Mutations in a minibinder directed at a bacterial MaoC-like domain-containing protein

The binder covers a surface of the target, a bacterial MaoC-like domain-containing protein, formed by an exposed strand edge, neighbouring helices and adjoining loops. Every structure and outcome described here is computed rather than measured.

Target sequence: MSDAVPDQIYFEDIEVGDSIPELEKSPTSQQLVQWAAGSGDFYQIHYDTSYAQDTGLDDIIVHGALKHAFLGELLWRFAGPEGQVKRVQCSYRGMDPAAQGRESAQEKKFTLRGTVTRKYTEGERNIVELDIEGVRDDGSVSTPGQGVVVLPSRS

Starting binder, 78 residues: SDEELEEKILKLISKIKPKKKGDEETMTMDVDGDDDDDEEEVKLFQLLMVMASRFAVAIGKNPKAAAKRFLEILKAQQ

Backbone model:
């Protein structure tokens, strides 16, 4: 609730190679249950530890589609109230854990980050392309992707 | 009306496309149209992504249920 609307960044303020503000998530089993209820994706690896372990996993894992939404929020925060998110693409190259039960104090962090790879003007639109990724606590990338944002000009 | 808004939400959800590329699964959301557009539609889509991310409101396999859930959250936040 305390997430303030980000200050607007402008096309002229960024350069290729810039990192955008990171977004940190701590997914929980409750969130995965909510996602299952809304999406209809009740595959048991997302909420049943014994089932997940029987398939070879250490524990339950976050839905891929939920991680895609995390990357969408990363870009939305970058784009700001006057910008637009035009594309969010990612690949599921690894699995990410969620905190269960009373583990909320022992969060399993998932960091969303991005780097500007191109910027250009197309008509009146200021296009920014980014590499984006979801990263585990150990620094490995489980969810690489690409994004496109439109930013306003200062003038 | 609620029915018109629900229909717009359903249309937007359909733009989120899972794909397989070789052995790798991907997910793409793309609202990249050259023309213009309905700026309202883009803002609504962005809100859907944020709601999914922050509240685990799913947009996946049951788009009609997702649209109804989104409407409930929107009304509760008024």

Binder residues 24 to 31, its second strand and the start of a loop, run along target K86 to R93. The binder's second helix lies against target E73, W76, Q84 and V85, and the following loop reaches target W35 and S39. Each candidate is made from the best design so far, called the parent. Mutations always refer to binder residues.

The E24K, N62I candidate is probably a weaker binder than the parent, according to the prediction. Binder E24 lies against target S91 and forms a salt bridge with R93, while binder loop residue N62 only grazes target G38 and S39. The candidate cannot be placed reliably, so its contacts are unknown. Repulsion between the new lysine and target R93 is plausible, but N62I may also contribute.

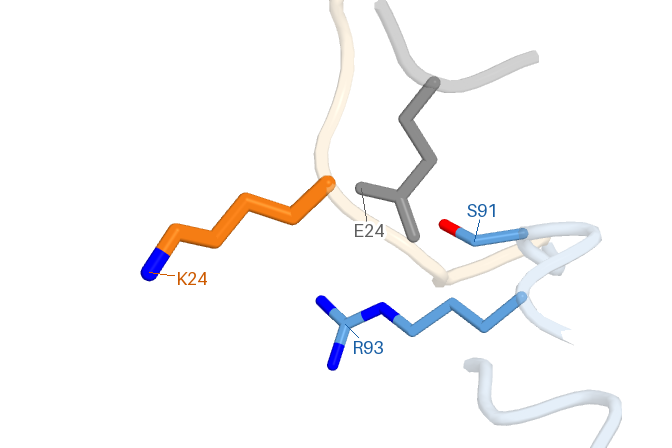
E24K near target S91 and R93, with the candidate laid onto the parent's pose, the old side chain gray, the new one orange and target residues blue. Each close-up shows one of several predicted models, with close polar atoms joined by dashes; the description keeps to bonds found in a majority of the models.

The predicted effect of V42Y with R54K is reduced target engagement. In the parent's second helix, V42 rests on target Q84, and R54 forms salt bridges with target D3 and E73 despite the nearby positive charge of target R77. No dependable complex emerges. Lysine may bridge the acids less well than arginine, or tyrosine may be too bulky at position 42.

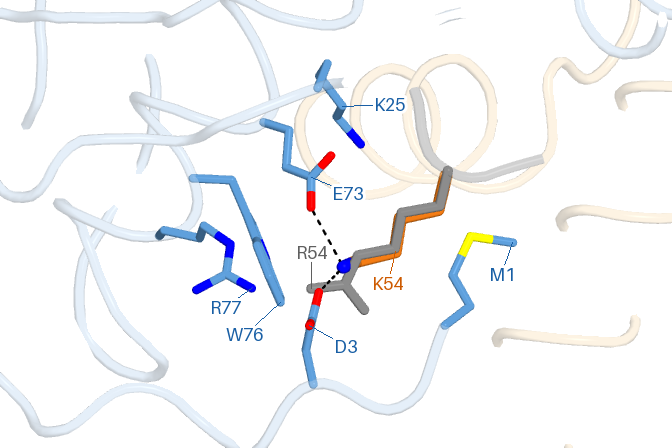
R54K with target D3, E73, W76 and R77.

Computationally, the candidate carrying D30H and V50R binds less favorably than the parent. Binder strand residue D30 pairs with the charge of target R87, and binder helix residue V50 sits against target W76. The new arrangement is uncertain, but either removing the acid or placing a long, charged side chain at a hydrophobic contact could explain the loss.

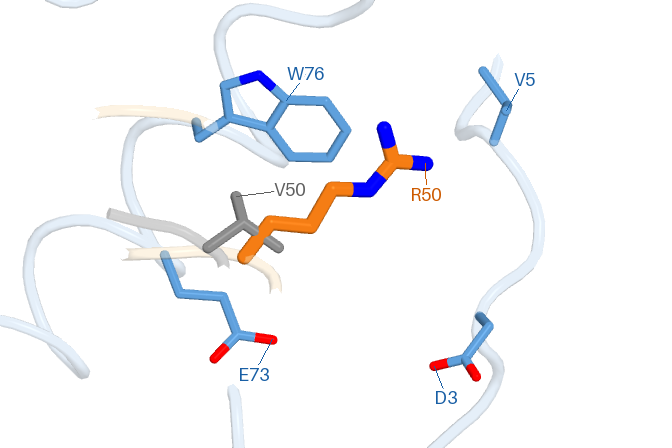
V50R with target D3, V5, E73 and W76.

The A56G, A58P candidate is expected to bind about as well as the parent. In the binder loop, position 56 exchanges its contact with target Q31 for a glancing approach to Q34 and W35. Binder A58 touches target W35, G38 and S39, whereas proline keeps only G38, and binder K61 also leaves target D41. The loop appears to tolerate some rearrangement, but neither mutation is kept.

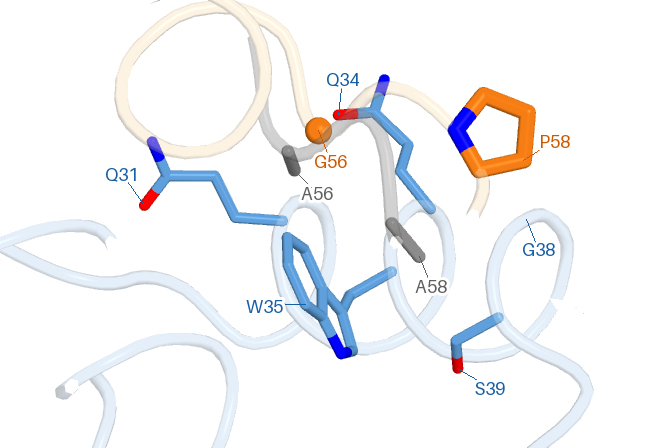
A56G and A58P with target Q31, Q34, W35, G38 and S39.

With E25A and F55I, modelled engagement falls relative to the parent. Binder E25 makes a backbone hydrogen bond with target Y92, and binder loop residue F55 only brushes target Q34. Alanine could still make that bond, and the candidate has no reliable placement, so the contacts do not explain the result.

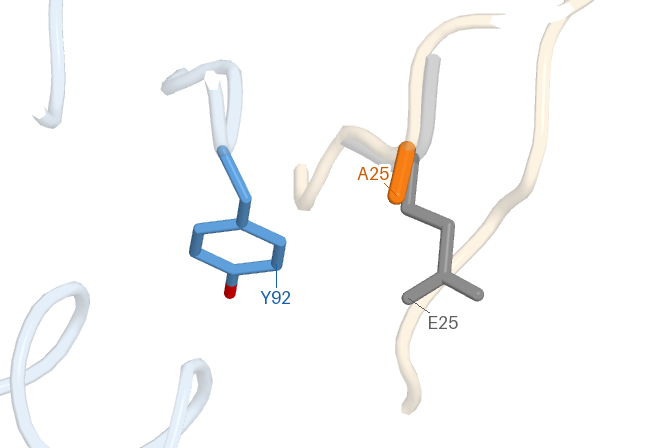
E25A with target Y92.

The candidate carrying E39R and V50S is computed to bind less favorably than the parent. Both sites lie in the second helix, where E39 scarcely reaches target Q84 and V50 meets target W76. The new contacts cannot be established. Serine, like arginine earlier, may be a poor replacement for a compact hydrophobic group, although neither is tested alone.

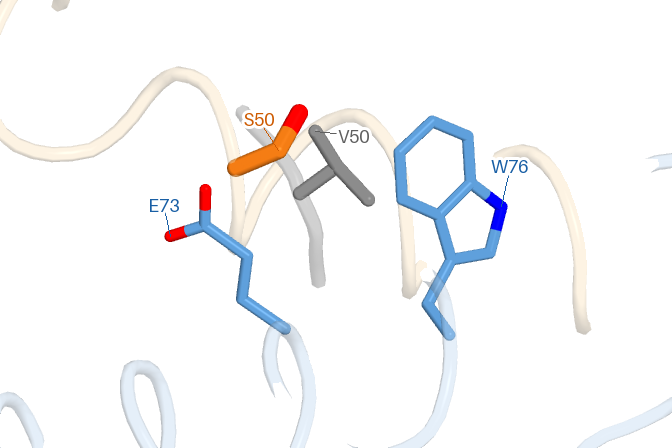
V50S with target E73 and W76.

Versus the parent, the S53K, R54K candidate is predicted to be the weaker binder. Binder helix residue S53 fits against target A69, F70 and E73 and hydrogen bonds to K25 and E73, beside the salt bridges of binder R54. The candidate's position is unresolved. Lysine at 53 may crowd this site and repel target K25, but R54K, shared with an earlier unfavorable pair, could also be responsible.

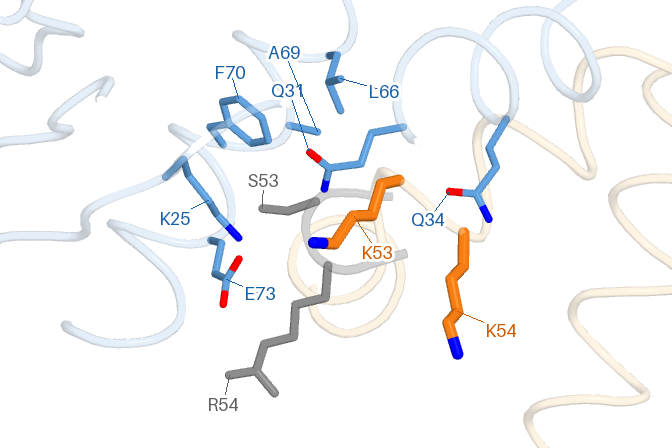
S53K and R54K laid onto the parent's pose, with target K25, A69, F70 and E73.

Predicted engagement with M27I and M49L is comparable to the parent's. On the binder strand, I27 keeps the backbone bond to target C90 and contact with A65 and H68, but loses Y92. On the helix, L49 reaches target G72 and V88 as well as V85. Binder M29 shifts from target R87 and V88 to H68, and binder D32 loses its salt bridge with target R125. Gains and losses may offset each other, and the starting design remains the parent.

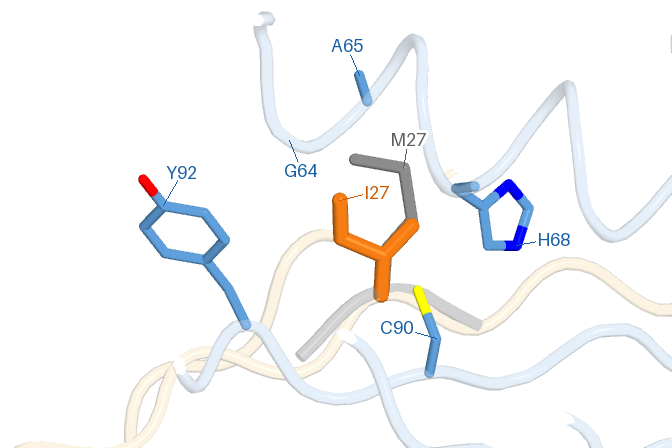
M27I with target A65, H68, C90 and Y92.

Computationally, the F55G candidate binds far more favorably than the parent, and it becomes the new parent. Phenylalanine at this loop position only skims target Q34, and glycine makes no lasting contact. Binder K61 gains contact with target G40, while binder M29 and A56 lose their contacts with target R87 and Q31, respectively. These modest shifts do not account for so large a gain. Glycine permits backbone angles that other residues disfavor, so it may ease the turn out of the second helix. That inference also fits the earlier candidate containing F55I, since isoleucine restricts the backbone.

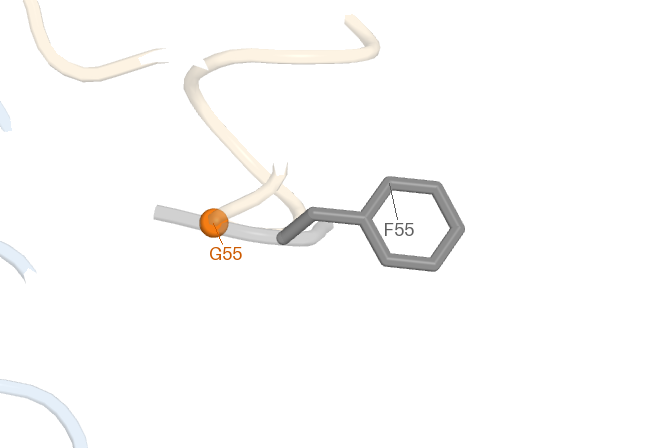
F55G, with no target residue close enough to be drawn.

The S53Y, I59V candidate is expected to be a far weaker binder than the parent. Binder S53 hydrogen bonds to target K25 and E73, whereas binder loop residue I59 is only marginally in touch with target W35, S39 and A65. No trustworthy placement is obtained. Tyrosine, like lysine, may be too large for the serine's site, though the effect of I59V cannot be separated.

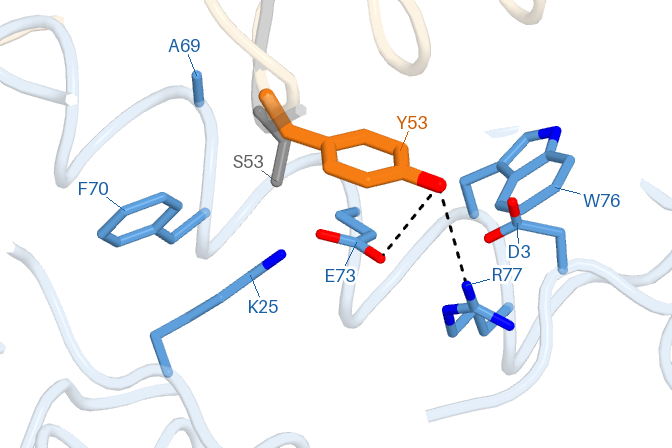
S53Y with target K25, A69, F70 and E73.

D30P with Q46F greatly reduces predicted engagement. In the parent, D30 forms the salt bridge with target R87, and helix residue Q46 lies against target W76 and V85, hydrogen bonding to the latter's backbone. The candidate's contacts are undetermined, but both mutations are chemically suspect. Proline removes the charge and can distort a strand, while a phenylalanine side chain cannot supply glutamine's hydrogen bond.

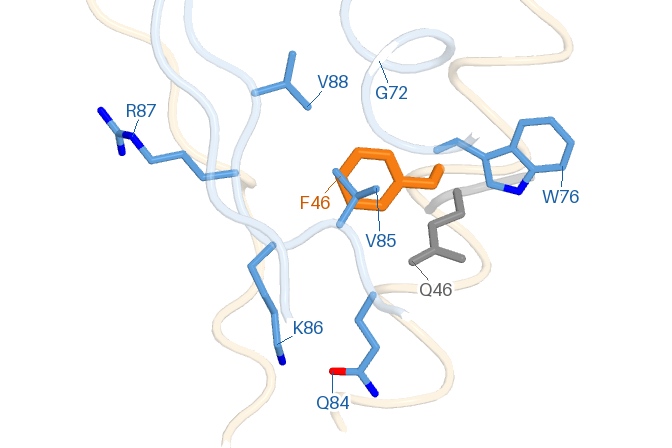
Q46F laid onto the parent's pose, with target W76, Q84 and V85.

The candidate carrying M27S and D32Y is modelled to bind comparably to the parent. Binder S27 loses target A65 but keeps H68, Y92 and the backbone bond to C90, and it adds a hydrogen bond to Y92. In the binder loop, Y32 trades the salt bridge with target R125 for packing against K86 and V148. Each new contact may compensate for an old one. Neither mutation is carried forward.

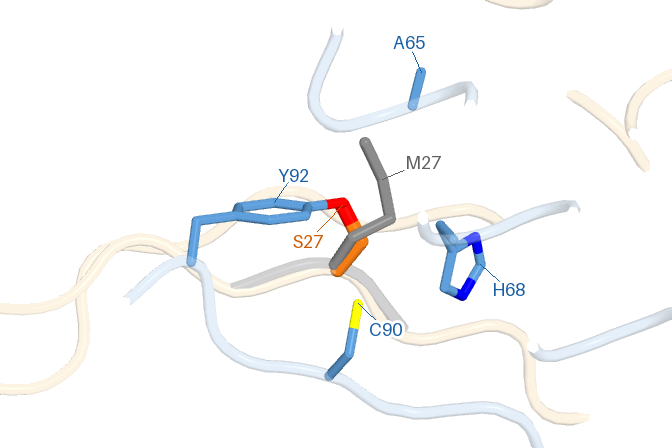
M27S with target A65, H68, C90 and Y92.

Versus the parent, the D32M, V42I candidate is predicted to be the stronger binder, and both mutations are kept. Binder M32 gives up the salt bridge with target R125 for a backbone hydrogen bond to it, and settles against target K86 and V148. Binder I42 touches target Q84, as valine does, and binder M29 gains target K86 and R87. Added nonpolar packing may explain the improvement, but neither mutation can be credited alone.

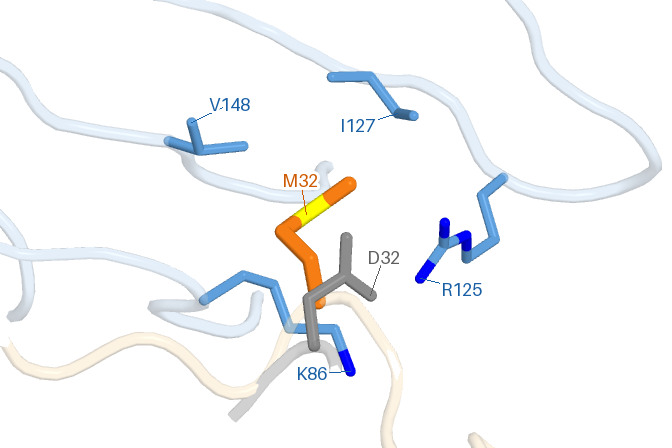
D32M with target K86, R125, I127 and V148.

The computed effect of D37V with F45L is improved engagement, and this candidate becomes the parent. Neither loop position 37 nor helix position 45 holds a steady target contact before or after mutation. Elsewhere, binder M29 gains target V85, binder M32 gains target I127, binder M49 moves from target V85 to V88, and binder Q46 loses target W76. The benefit is presumably indirect, perhaps arising from the binder's own packing, and could come from either mutation.

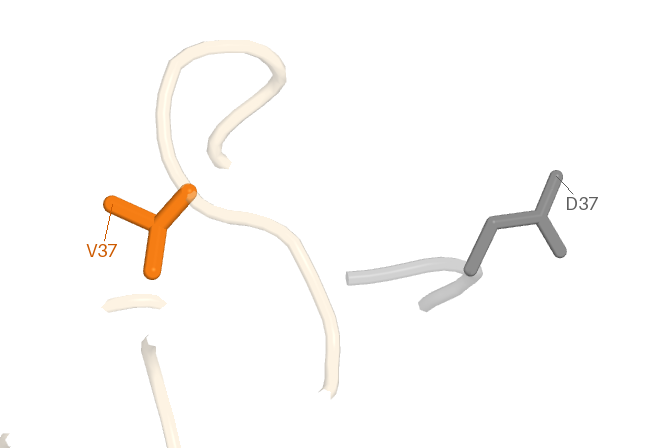
D37V with the old binder laid onto the new pose and no target residue close enough to be drawn.

Computationally, the candidate carrying E24T and K43E binds comparably to the parent, which is retained. Binder E24 now hydrogen bonds to target S91, which threonine hardly reaches. Binder helix residue K43 hydrogen bonds to the backbone of target P81 and G83, whereas glutamate only grazes Q84. These polar contacts appear dispensable, although a new contact between binder E25 and target Y92 may compensate.

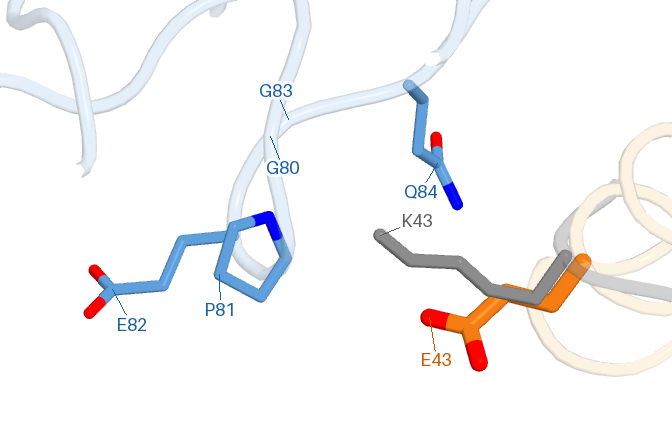
K43E with target G80, P81, E82, G83 and Q84.

The I42V candidate, which restores the starting valine, is expected to bind about as well as the parent. The shorter side chain keeps target Q84 but loses K86. Binder Q46 regains target W76, and binder R54 loses its salt bridge with target D3. The extra methyl group of isoleucine seems to matter little in this background, and the parent is unchanged.

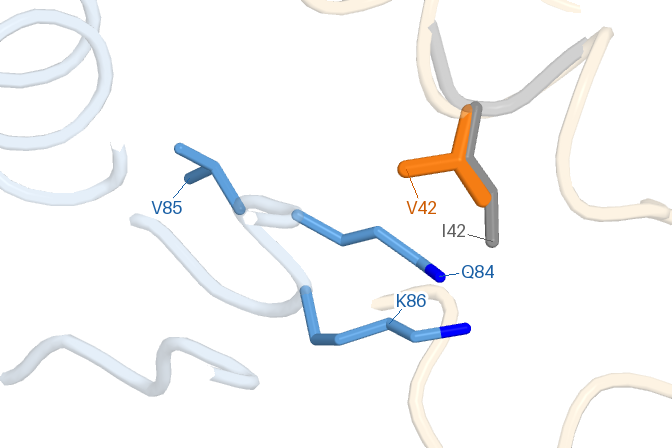
I42V with target Q84, V85 and K86.

With M29R and A52E, predicted engagement is far below the parent's. Binder M29 lies against target V85, K86 and R87, while arginine turns to H68 and keeps the backbone bond to V88. Binder helix position 52 touches target W35 as either residue. Hydrogen bonds from binder K43 to target P81 and from binder N62 to target S39 are lost. Placing charge at nonpolar contacts is a likely cost, but it cannot be assigned to one site.

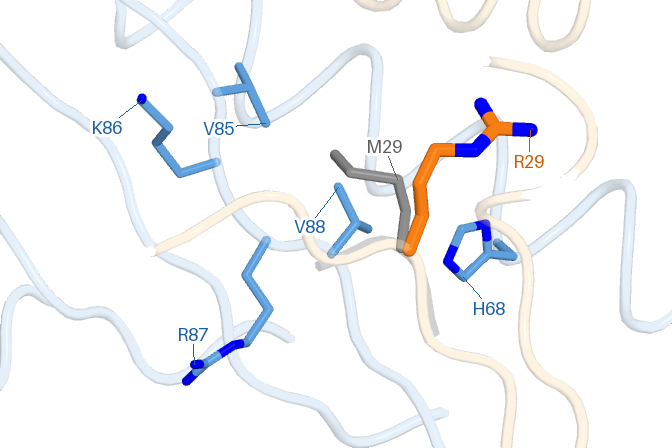
M29R with target H68, V85, K86, R87 and V88.

The candidate carrying M32D and I42V is computed to bind comparably to the parent and is not adopted. Binder D32 recovers the salt bridge with target R125 and keeps K86, but loses I127 and V148. Binder V42 retains only target Q84. Reversing a previously favorable pair thus has little effect, suggesting that its benefit may depend on the background, which now includes D37V and F45L.

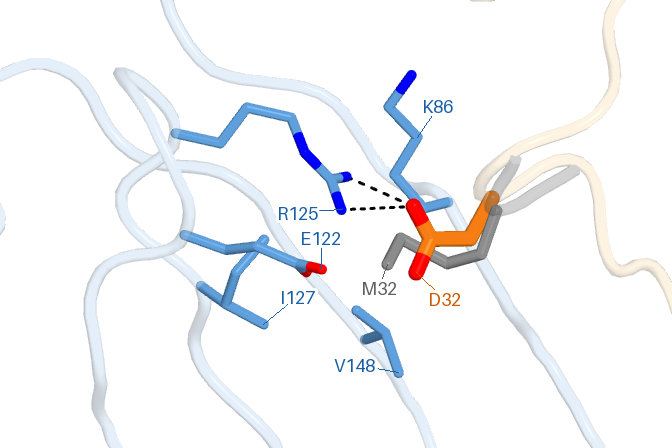
M32D with target K86, E122, R125, I127 and V148.

The best design carries D32M, D37V, V42I, F45L and F55G. It is predicted to bind far better than the starting design, and its interface is modelled with confidence.

Final binder: SDEELEEKILKLISKIKPKKKGDEETMTMDVMGDDDVDEEEIKLLQLLMVMASRGAVAIGKNPKAAAKRFLEILKAQQ

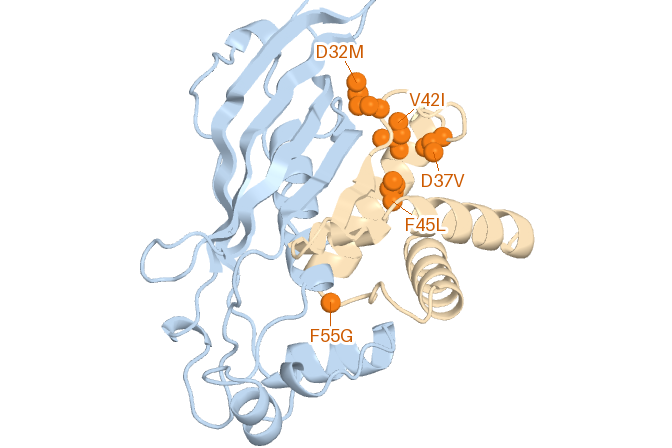
The whole final complex, with the target pale blue, the binder pale orange and side chains that differ from the start as orange spheres.

The predictions favor a binder whose positions 25, 27, 29 and 31 pair through the backbone with target Y92, C90, V88 and K86. Along this stretch, the favored designs keep a nonpolar methionine at 29 and an acid at 30 facing target R87. On the binder helix, they keep glutamine at 46 for the backbone of target V85, compact hydrophobic residues at 50 and 52 for target W76 and W35, a small hydrogen-bonding serine at 53 for target K25 and E73, and arginine at 54 for target E73. The following loop rests on target W35 and S39, and glycine at binder position 55 gives the only improvement traced to a single mutation. Valine at 37 and leucine at 45 are favored as a pair, also without touching the target.

Binder positions 27, 32, 42, 43, 49, 56 and 58 accept alternatives, and 24 accepts threonine. The predictions argue against bulk at 53, charge at 29 or 52, polar residues at 50, loss of the acid at 30, an aromatic ring at 46 and lysine at 24 or 54. Each of these cautions is inferred from paired mutations.